Fitting a nanobody to a Bacillota thioredoxin family protein

A surface that mixes positive charge with hydrophobic patches poses a double problem: a binder must cover the greasy parts without stranding the charges beside them. The site on this thioredoxin family protein from Bacillota is such a surface. All structures and binding effects described here are computed, and none comes from a measurement.

Target sequence: MKEITYFYLKGCPYCRKADVLIERLIGENPHFADIPITKIEESENPEIAESYDYYYVPCLWIGQEKLHEGAPTKEQMRKALERALEE

Starting nanobody sequence: QVQLVESGGGSVQAGGSLRLSCAASGKLLSEYPLGWFRQAPGKEREGVAALDPFVGATYYADSVKGRFTVSLDNAKNTVYLQMNSLKPEDTALYYCAATDNTPHATLLPSDYEYWGQGTQVTVSA

Co-folded model of the target and the binder:
Amino acid sequence: MKEITYFYLKGCPYCRKADVLIERLIGENPHFADIPITKIEESENPEIAESYDYYYVPCLWIGQEKLHEGAPTKEQMRKALERALEE
Amino acid sequence: QVQLVESGGGSVQAGGSLRLSCAASGKLLSEYPLGWFRQAPGKEREGVAALDPFVGATYYADSVKGRFTVSLDNAKNTVYLQMNSLKPEDTALYYCAATDNTPHATLLPSDYEYWGQGTQVTVSA
Repeated sequence: MKEITYFYLKGCPYCRKADVLIERLIGENPHFADIPITKIEESENPEIAESYDYYYVPCLWIGQEKLHEGAPTKEQMRKALERALEE
Repeated sequence: QVQLVESGGGSVQAGGSLRLSCAASGKLLSEYPLGWFRQAPGKEREGVAALDPFVGATYYADSVKGRFTVSLDNAKNTVYLQMNSLKPEDTALYYCAATDNTPHATLLPSDYEYWGQGTQVTVSA
């Protein structure tokens, strides 16, 4: 099982949407709750955020593999969580 | 699943007003892009108004701008369509809709996956 790095900004409405969608996906498939998600506030951690190649939040990564960037759909969030469960 | 039920349709004279309501059960409407759509006999379903509750954005078809207003009452879990200055060409079956499958609310019916059964609006000349 792989760790997701999740960059966000406090007050970002699409980050709030991503949080809502992930919560609903966990309710539908409890295996998603086992995925370690490290949330990093971009403005409080600029050095870390600058080491990743992205422009928009929410932005999700496994290592240096970008899973998602920008305004999310439920299917996009599901695919990101499913990718973390893969070997 | 989002279960949507529209109400508030009826017959009015041209120039009149109606307010449509769409209530949901089981799911919070504040967590979905939302839209109002309409279908007149012999025509394709078309977008009327949309609301993205995450960013608070509203969108309107040109034919209804300035006359119709979409809003969401979180406490009642109900989205409204206030229709003023109604015209005979506004006569249609009106639907509310919600989706998980777009990044933003849109006026495109194909982007929406949950639909009510519709409420009829008839505007007499």

Numbering runs sequentially along each chain, not by an antibody scheme. The target presents helical residues P13, Y14, R16, K17, V20, L21, R24, K74 and E75, and loop residues A71, P72 and T73. The binder meets them with its three loops, including E31 and Y32 of CDR1, F54 and V55 of CDR2, and D100 to H104 of CDR3. Each variant is built from and compared with the working design, initially the starting nanobody.

F54G/T102N changes binder F54, which lies against target R16 and K17, and T102, which shares a backbone hydrogen bond with K17. The variant's predicted grip on the target loosens greatly. The model cannot place it reliably. Glycine removes the ring's packing surface, a plausible cost, but asparagine may contribute too.

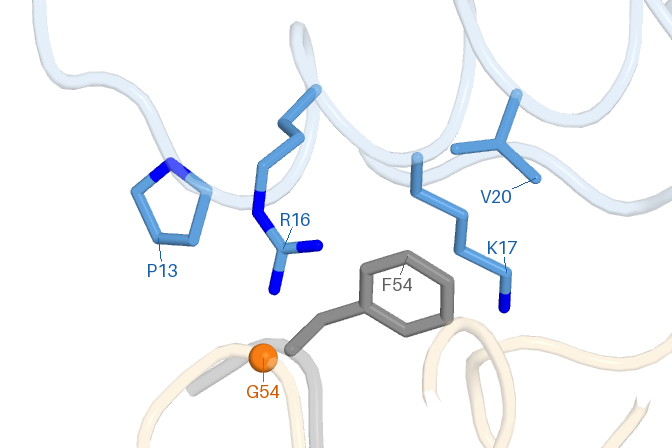
F54G beside target P13, R16, K17 and V20, with the old side chain gray, the new one orange and target residues blue. These views use one predicted model apiece and draw its polar contacts as dashes; the discussion ignores those that don't recur across predictions.

F54N/T102I alters the same binder residues, the ring on target R16 and K17 and the threonine bonded to K17. Against the working design, the prediction is much worse. Again no trustworthy arrangement emerges. Small, polar asparagine may cover the hydrocarbon stems of arginine and lysine poorly, though isoleucine's share is unknown.

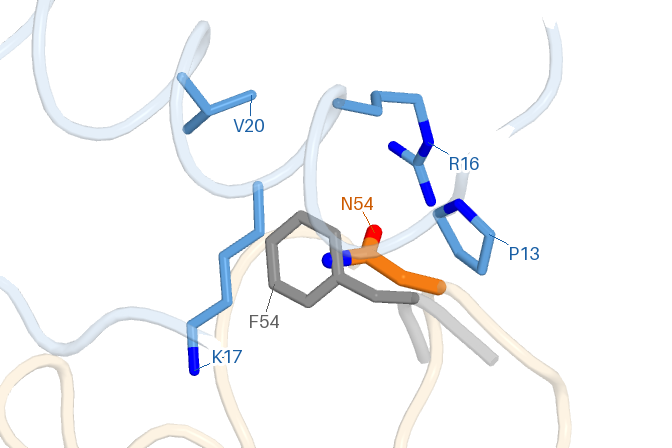
F54N beside target P13, R16, K17 and V20.

F54L/H104E replaces that ring along with binder H104, which touches and hydrogen bonds to target Y14. Its predicted binding surpasses that of the working design, and both mutations carry forward. The binder shifts: L54 rests on target K17, V20 and L21, while E104 keeps the Y14 contacts. Binder S30 gains a hydrogen bond to target R24, and binder E31 moves from V20 to L21 and R24. Leucine plausibly suits the hydrophobic patch, and glutamate the positive surroundings, but their effects cannot be separated.

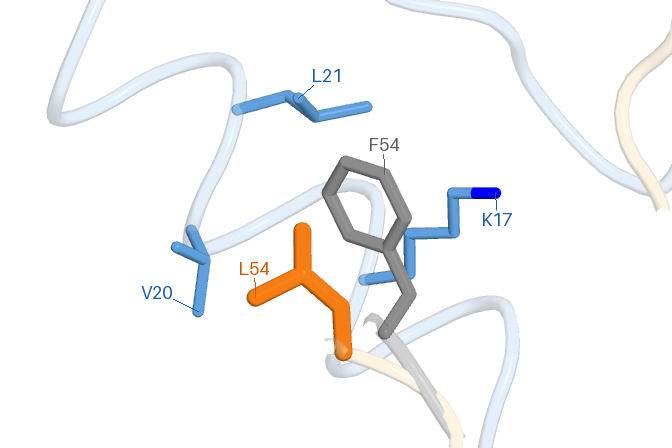
F54L beside target K17, V20 and L21.

L54F/P109E swaps the leucine on target K17, V20 and L21, plus a CDR3 proline with no lasting target contact. With these mutations, the target is expected to find the binder a looser partner. F54 returns to target R16 and K17, and the binder shifts, losing the bond from its S30 to R24. E109 makes no lasting contact either, so the ring is the likelier cause, although losing proline could affect the loop.

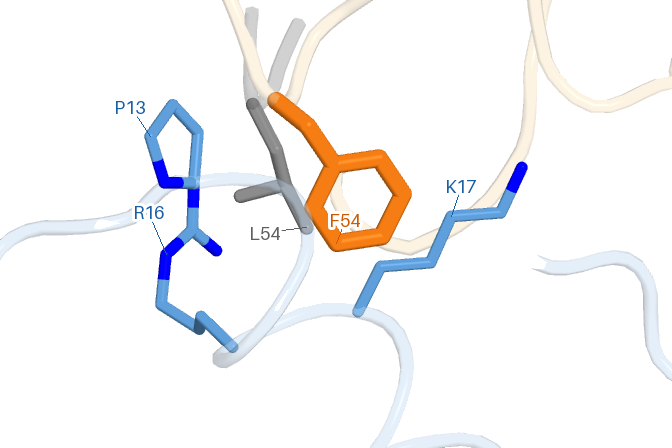
L54F beside target P13, R16 and K17.

P53T/L54F/T102V changes the same leucine, the neighboring P53, which has no stable target contact, and T102, which now only grazes target T73. Given these mutations, the model expects diminished binding. T53 brushes target R16, F54 covers R16 and K17, and V102 has a backbone hydrogen bond with K17. Binder S30 again releases R24 and binder E31 leaves L21, suggesting that this rearrangement follows the ring.

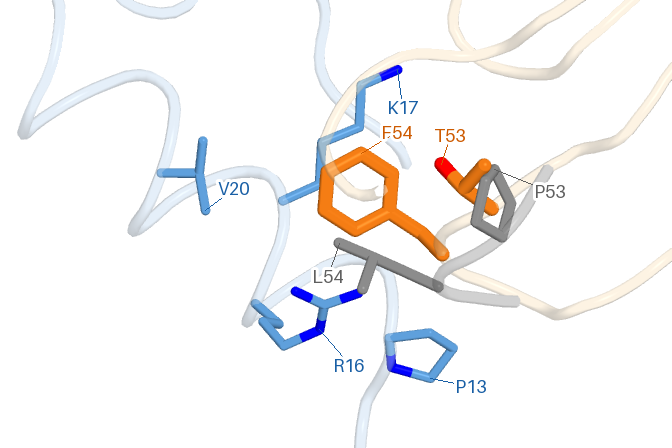
L54F and P53T beside target P13, R16, K17 and V20.

L28I/L54F/E104H alters CDR1 residue L28, in faint contact with target R24, and reverts both L54 on the hydrophobic patch and E104 on target Y14. The modelled grip loosens. I28 has no lasting contact, H104 keeps the bond to Y14, and F54 settles on R16 and K17 with the same shift. This is the starting nanobody with one conservative change, so the result agrees with the earlier gain from F54L/H104E.

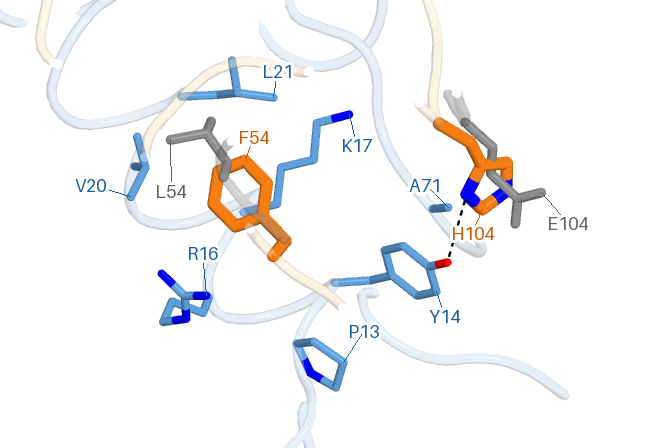
L54F and E104H beside target P13, Y14, R16, K17, V20, L21 and A71.

L54F/P103E/E104L changes L54 on its patch, E104 on target Y14, and binder P103, which nestles against target A71, P72 and T73 and has a backbone hydrogen bond with K17. Relative to the working design, the prediction is far poorer. The binder sits differently, with F54 on target R16, K17 and V20. E103 forms a salt bridge with K17 but abandons the target loop, and L104 loses Y14. The new charge pair apparently cannot repay those losses.

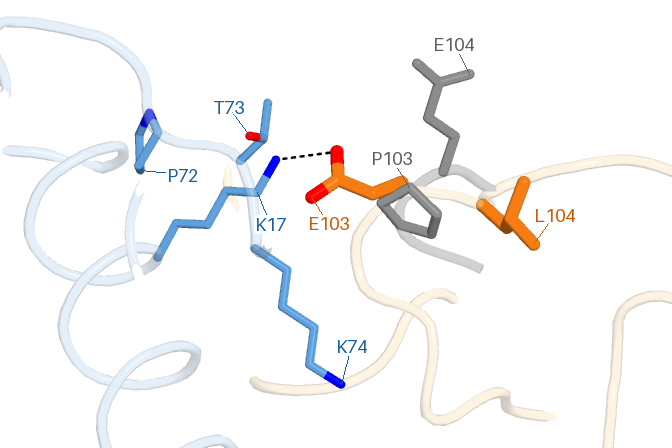
P103E and E104L beside target K17, P72, T73 and K74.

Y32W/T102V replaces binder Y32, now leaning on target K74, and T102 at the edge of target T73. Predicted binding trails that of the working design by a wide margin. No dependable complex emerges. Tryptophan may be too bulky here, and the earlier variant containing V102 did keep a defined position, which casts more suspicion on W32.

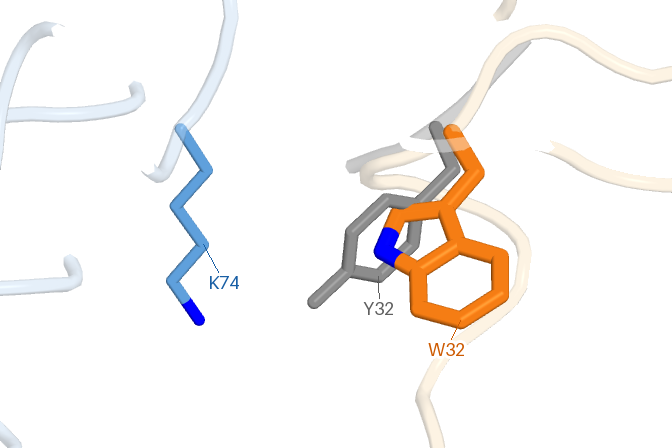
Y32W beside target K74.

S30L/T102I alters binder S30, hydrogen bonded to target R24, and the threonine grazing target T73. If both are introduced, the target is predicted to find a much looser partner. The binder's placement becomes uncertain. Leucine cannot reproduce serine's side-chain hydrogen bond, and isoleucine may crowd CDR3; either could be responsible.

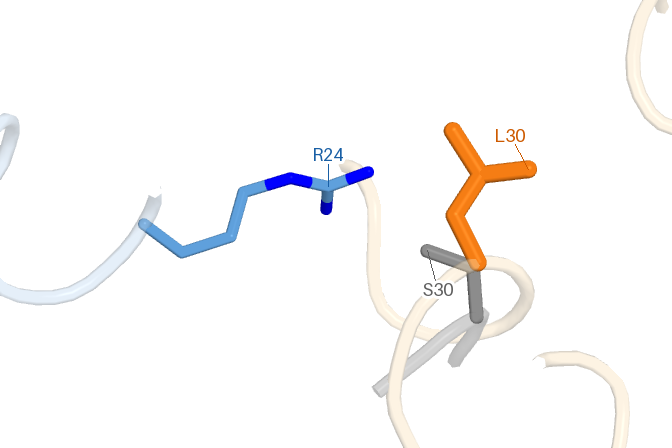
S30L beside target R24.

S30L/Y32T/L54W changes the serine bonded to target R24, the tyrosine on K74 and the leucine on K17, V20 and L21. The model expects greatly diminished binding. It offers no reliable structure to inspect. Removing a hydroxyl, shrinking one packing residue and enlarging another could each disturb the fit.

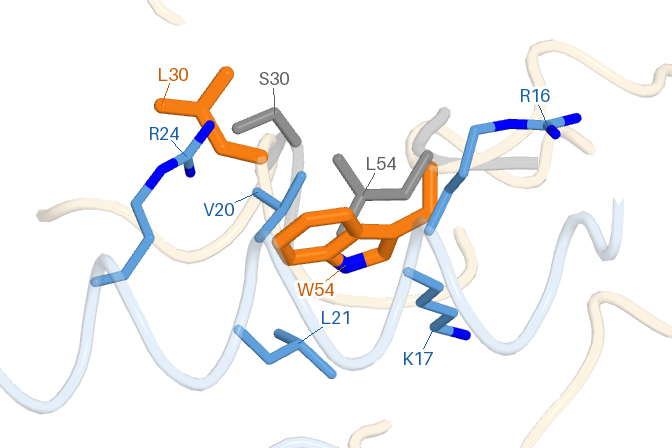
L54W and S30L beside target R16, K17, V20, L21 and R24.

P33D/L54F replaces CDR1 residue P33, which only skims target K17, and the leucine on K17, V20 and L21. The predicted grip tightens, and this variant becomes the working design, retaining E104. D33 forms a salt bridge with K17, while F54 lies on R16 and K17 and shares a backbone hydrogen bond with R16. The binder shifts much as in earlier F54 variants that lost ground, so the new charge pair is the likely difference. Aspartate can meet the lysine's charged tip while the ring covers its stem.

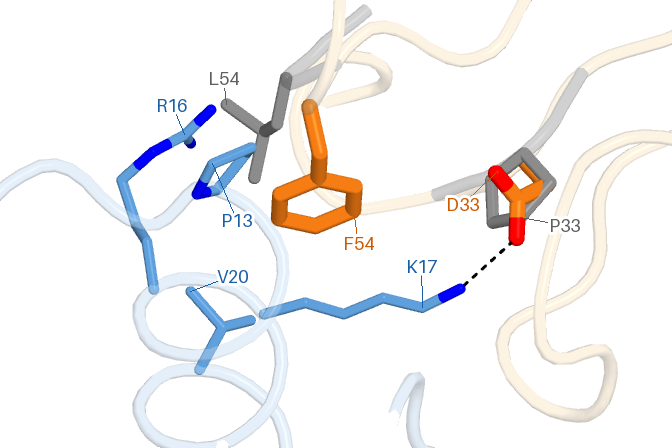
L54F and P33D beside target P13, R16, K17 and V20.

Y32F/D52F/T102N alters binder Y32, now against target R24, CDR2 residue D52, lightly touching target Y14, and T102, again backbone bonded to K17. Beside the working design, its predicted binding is much worse. The model settles on no convincing arrangement. Trading an aspartate for a bulky ring near this positive site looks costly, but the other mutations remain suspects.

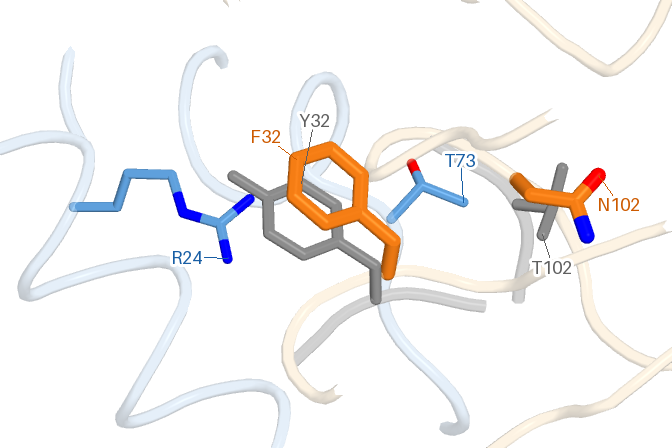
T102N and Y32F beside target R24 and T73.

N101Y/P103I targets two CDR3 positions: N101 hydrogen bonds to target T73 and the backbone of K74 and E75, while P103 touches A71 and T73 and has a backbone bond with K17. Computed binding falls far behind the working design's. The variant cannot be positioned with confidence. Tyrosine is unlikely to mimic asparagine's compact bonding pattern, and isoleucine lacks proline's backbone constraint.

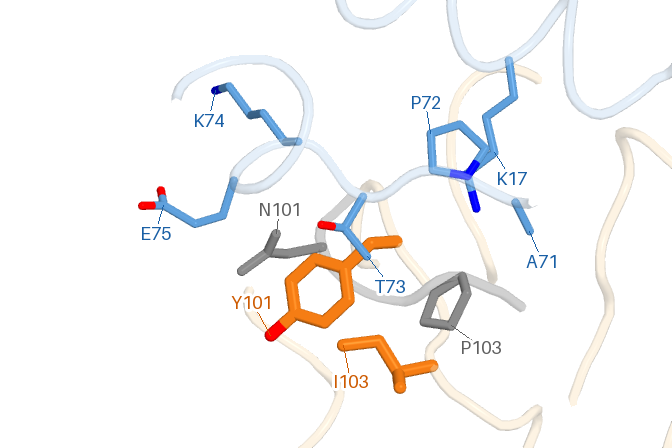
P103I and N101Y beside target K17, A71, P72, T73, K74 and E75.

D33S/F54L changes the aspartate paired with target K17 and the ring over R16 and K17. With this pair, the target is expected to find the binder a far looser partner. S33 makes no lasting contact, and L54 returns to K17, V20 and L21. Binder D52 takes up a salt bridge with K17, but binder N101 loses its bonds to T73 and K74. Since leucine served well beside P33, the result points to the importance of position 33.

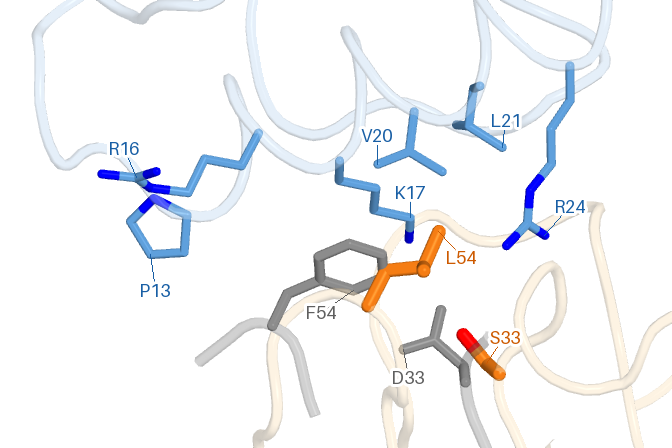
F54L and D33S beside target P13, R16, K17, V20, L21 and R24.

P53T/T102V/E104H alters binder P53, grazing target R16, T102, backbone bonded to K17, and E104, by now only brushing Y14 and K17. Given these mutations, the model expects improved binding, and all three join the working design. T53 has no stable contact, V102 preserves the backbone bond, and H104 restores a hydrogen bond to Y14. Binder E31 also gains a backbone bond with target R24. Those bonds may explain the gain, but no single mutation can claim it, and P53T/T102V earlier appeared in a variant predicted to be weaker.

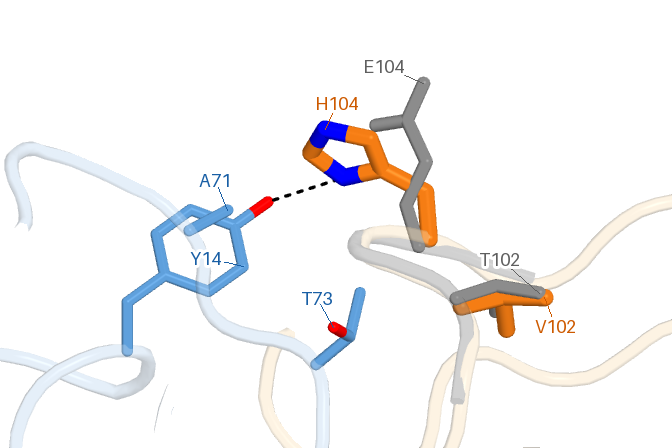
T102V and E104H beside target Y14, A71 and T73.

D52I/H104I replaces the aspartate skimming target Y14 and the histidine hydrogen bonded to it. The predicted grip loosens sharply. No credible placement remains. Neither isoleucine side chain can hydrogen bond, suggesting that the region around Y14 needs polar partners.

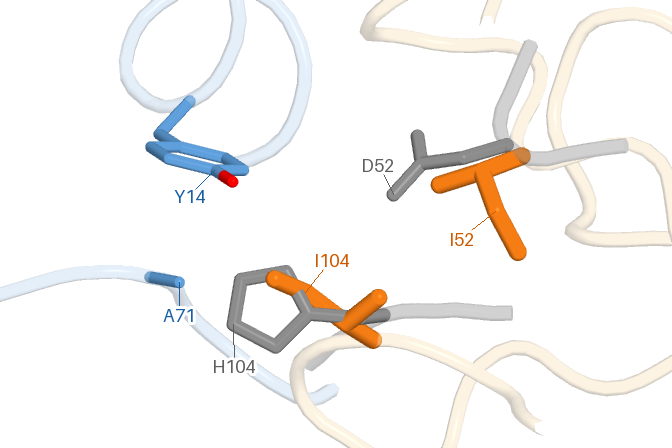
H104I and D52I beside target Y14 and A71.

The best design overall is therefore P33D/P53T/T102V relative to the start, with F54 and H104 back in place. Its predicted binding is far better than the starting nanobody's, and its interface is modelled with confidence.

Final nanobody sequence: QVQLVESGGGSVQAGGSLRLSCAASGKLLSEYDLGWFRQAPGKEREGVAALDTFVGATYYADSVKGRFTVSLDNAKNTVYLQMNSLKPEDTALYYCAATDNVPHATLLPSDYEYWGQGTQVTVSA

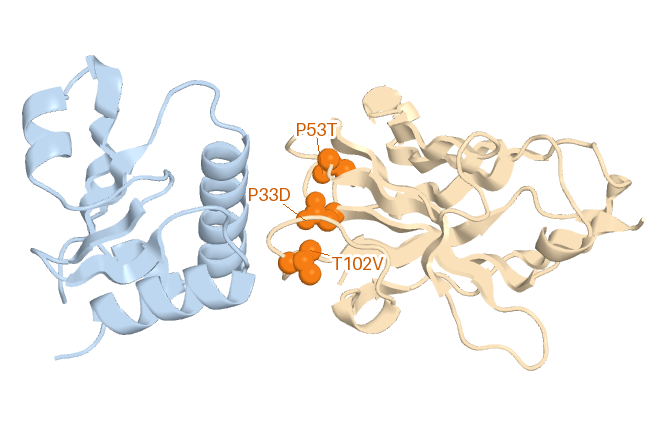
The whole final complex, with the target pale blue, the binder pale orange and side chains that differ from the start as orange spheres.

The predictions favor a binder that pairs this target's positive charges with acids while covering the hydrocarbon around them. Binder D33 meets target K17, E31 meets R24, and D100 meets R24 and K74. Position 54 favors a hydrophobic side chain: leucine does well beside P33, while phenylalanine, lying across target R16, K17 and V20, does well with D33. Binder V55 covers target P13 and Y14, and Y32 rests on R24. In CDR3, the predictions favor N101 for bonding to target T73 through E75, a compact valine or threonine at 102, P103 against A71 and T73, and a hydrogen-bonding residue at 104 for Y14.

The changes to avoid were all tested in combination, so each warning is provisional. Predicted binding suffers in variants with glycine, asparagine or tryptophan at 54, asparagine or isoleucine at 102, serine at 33, leucine at 30, hydrophobic replacements at 52 or 104, or substitutions at 32, 101 or 103. A new salt bridge appears most useful when it leaves the surrounding packing and hydrogen bonds intact.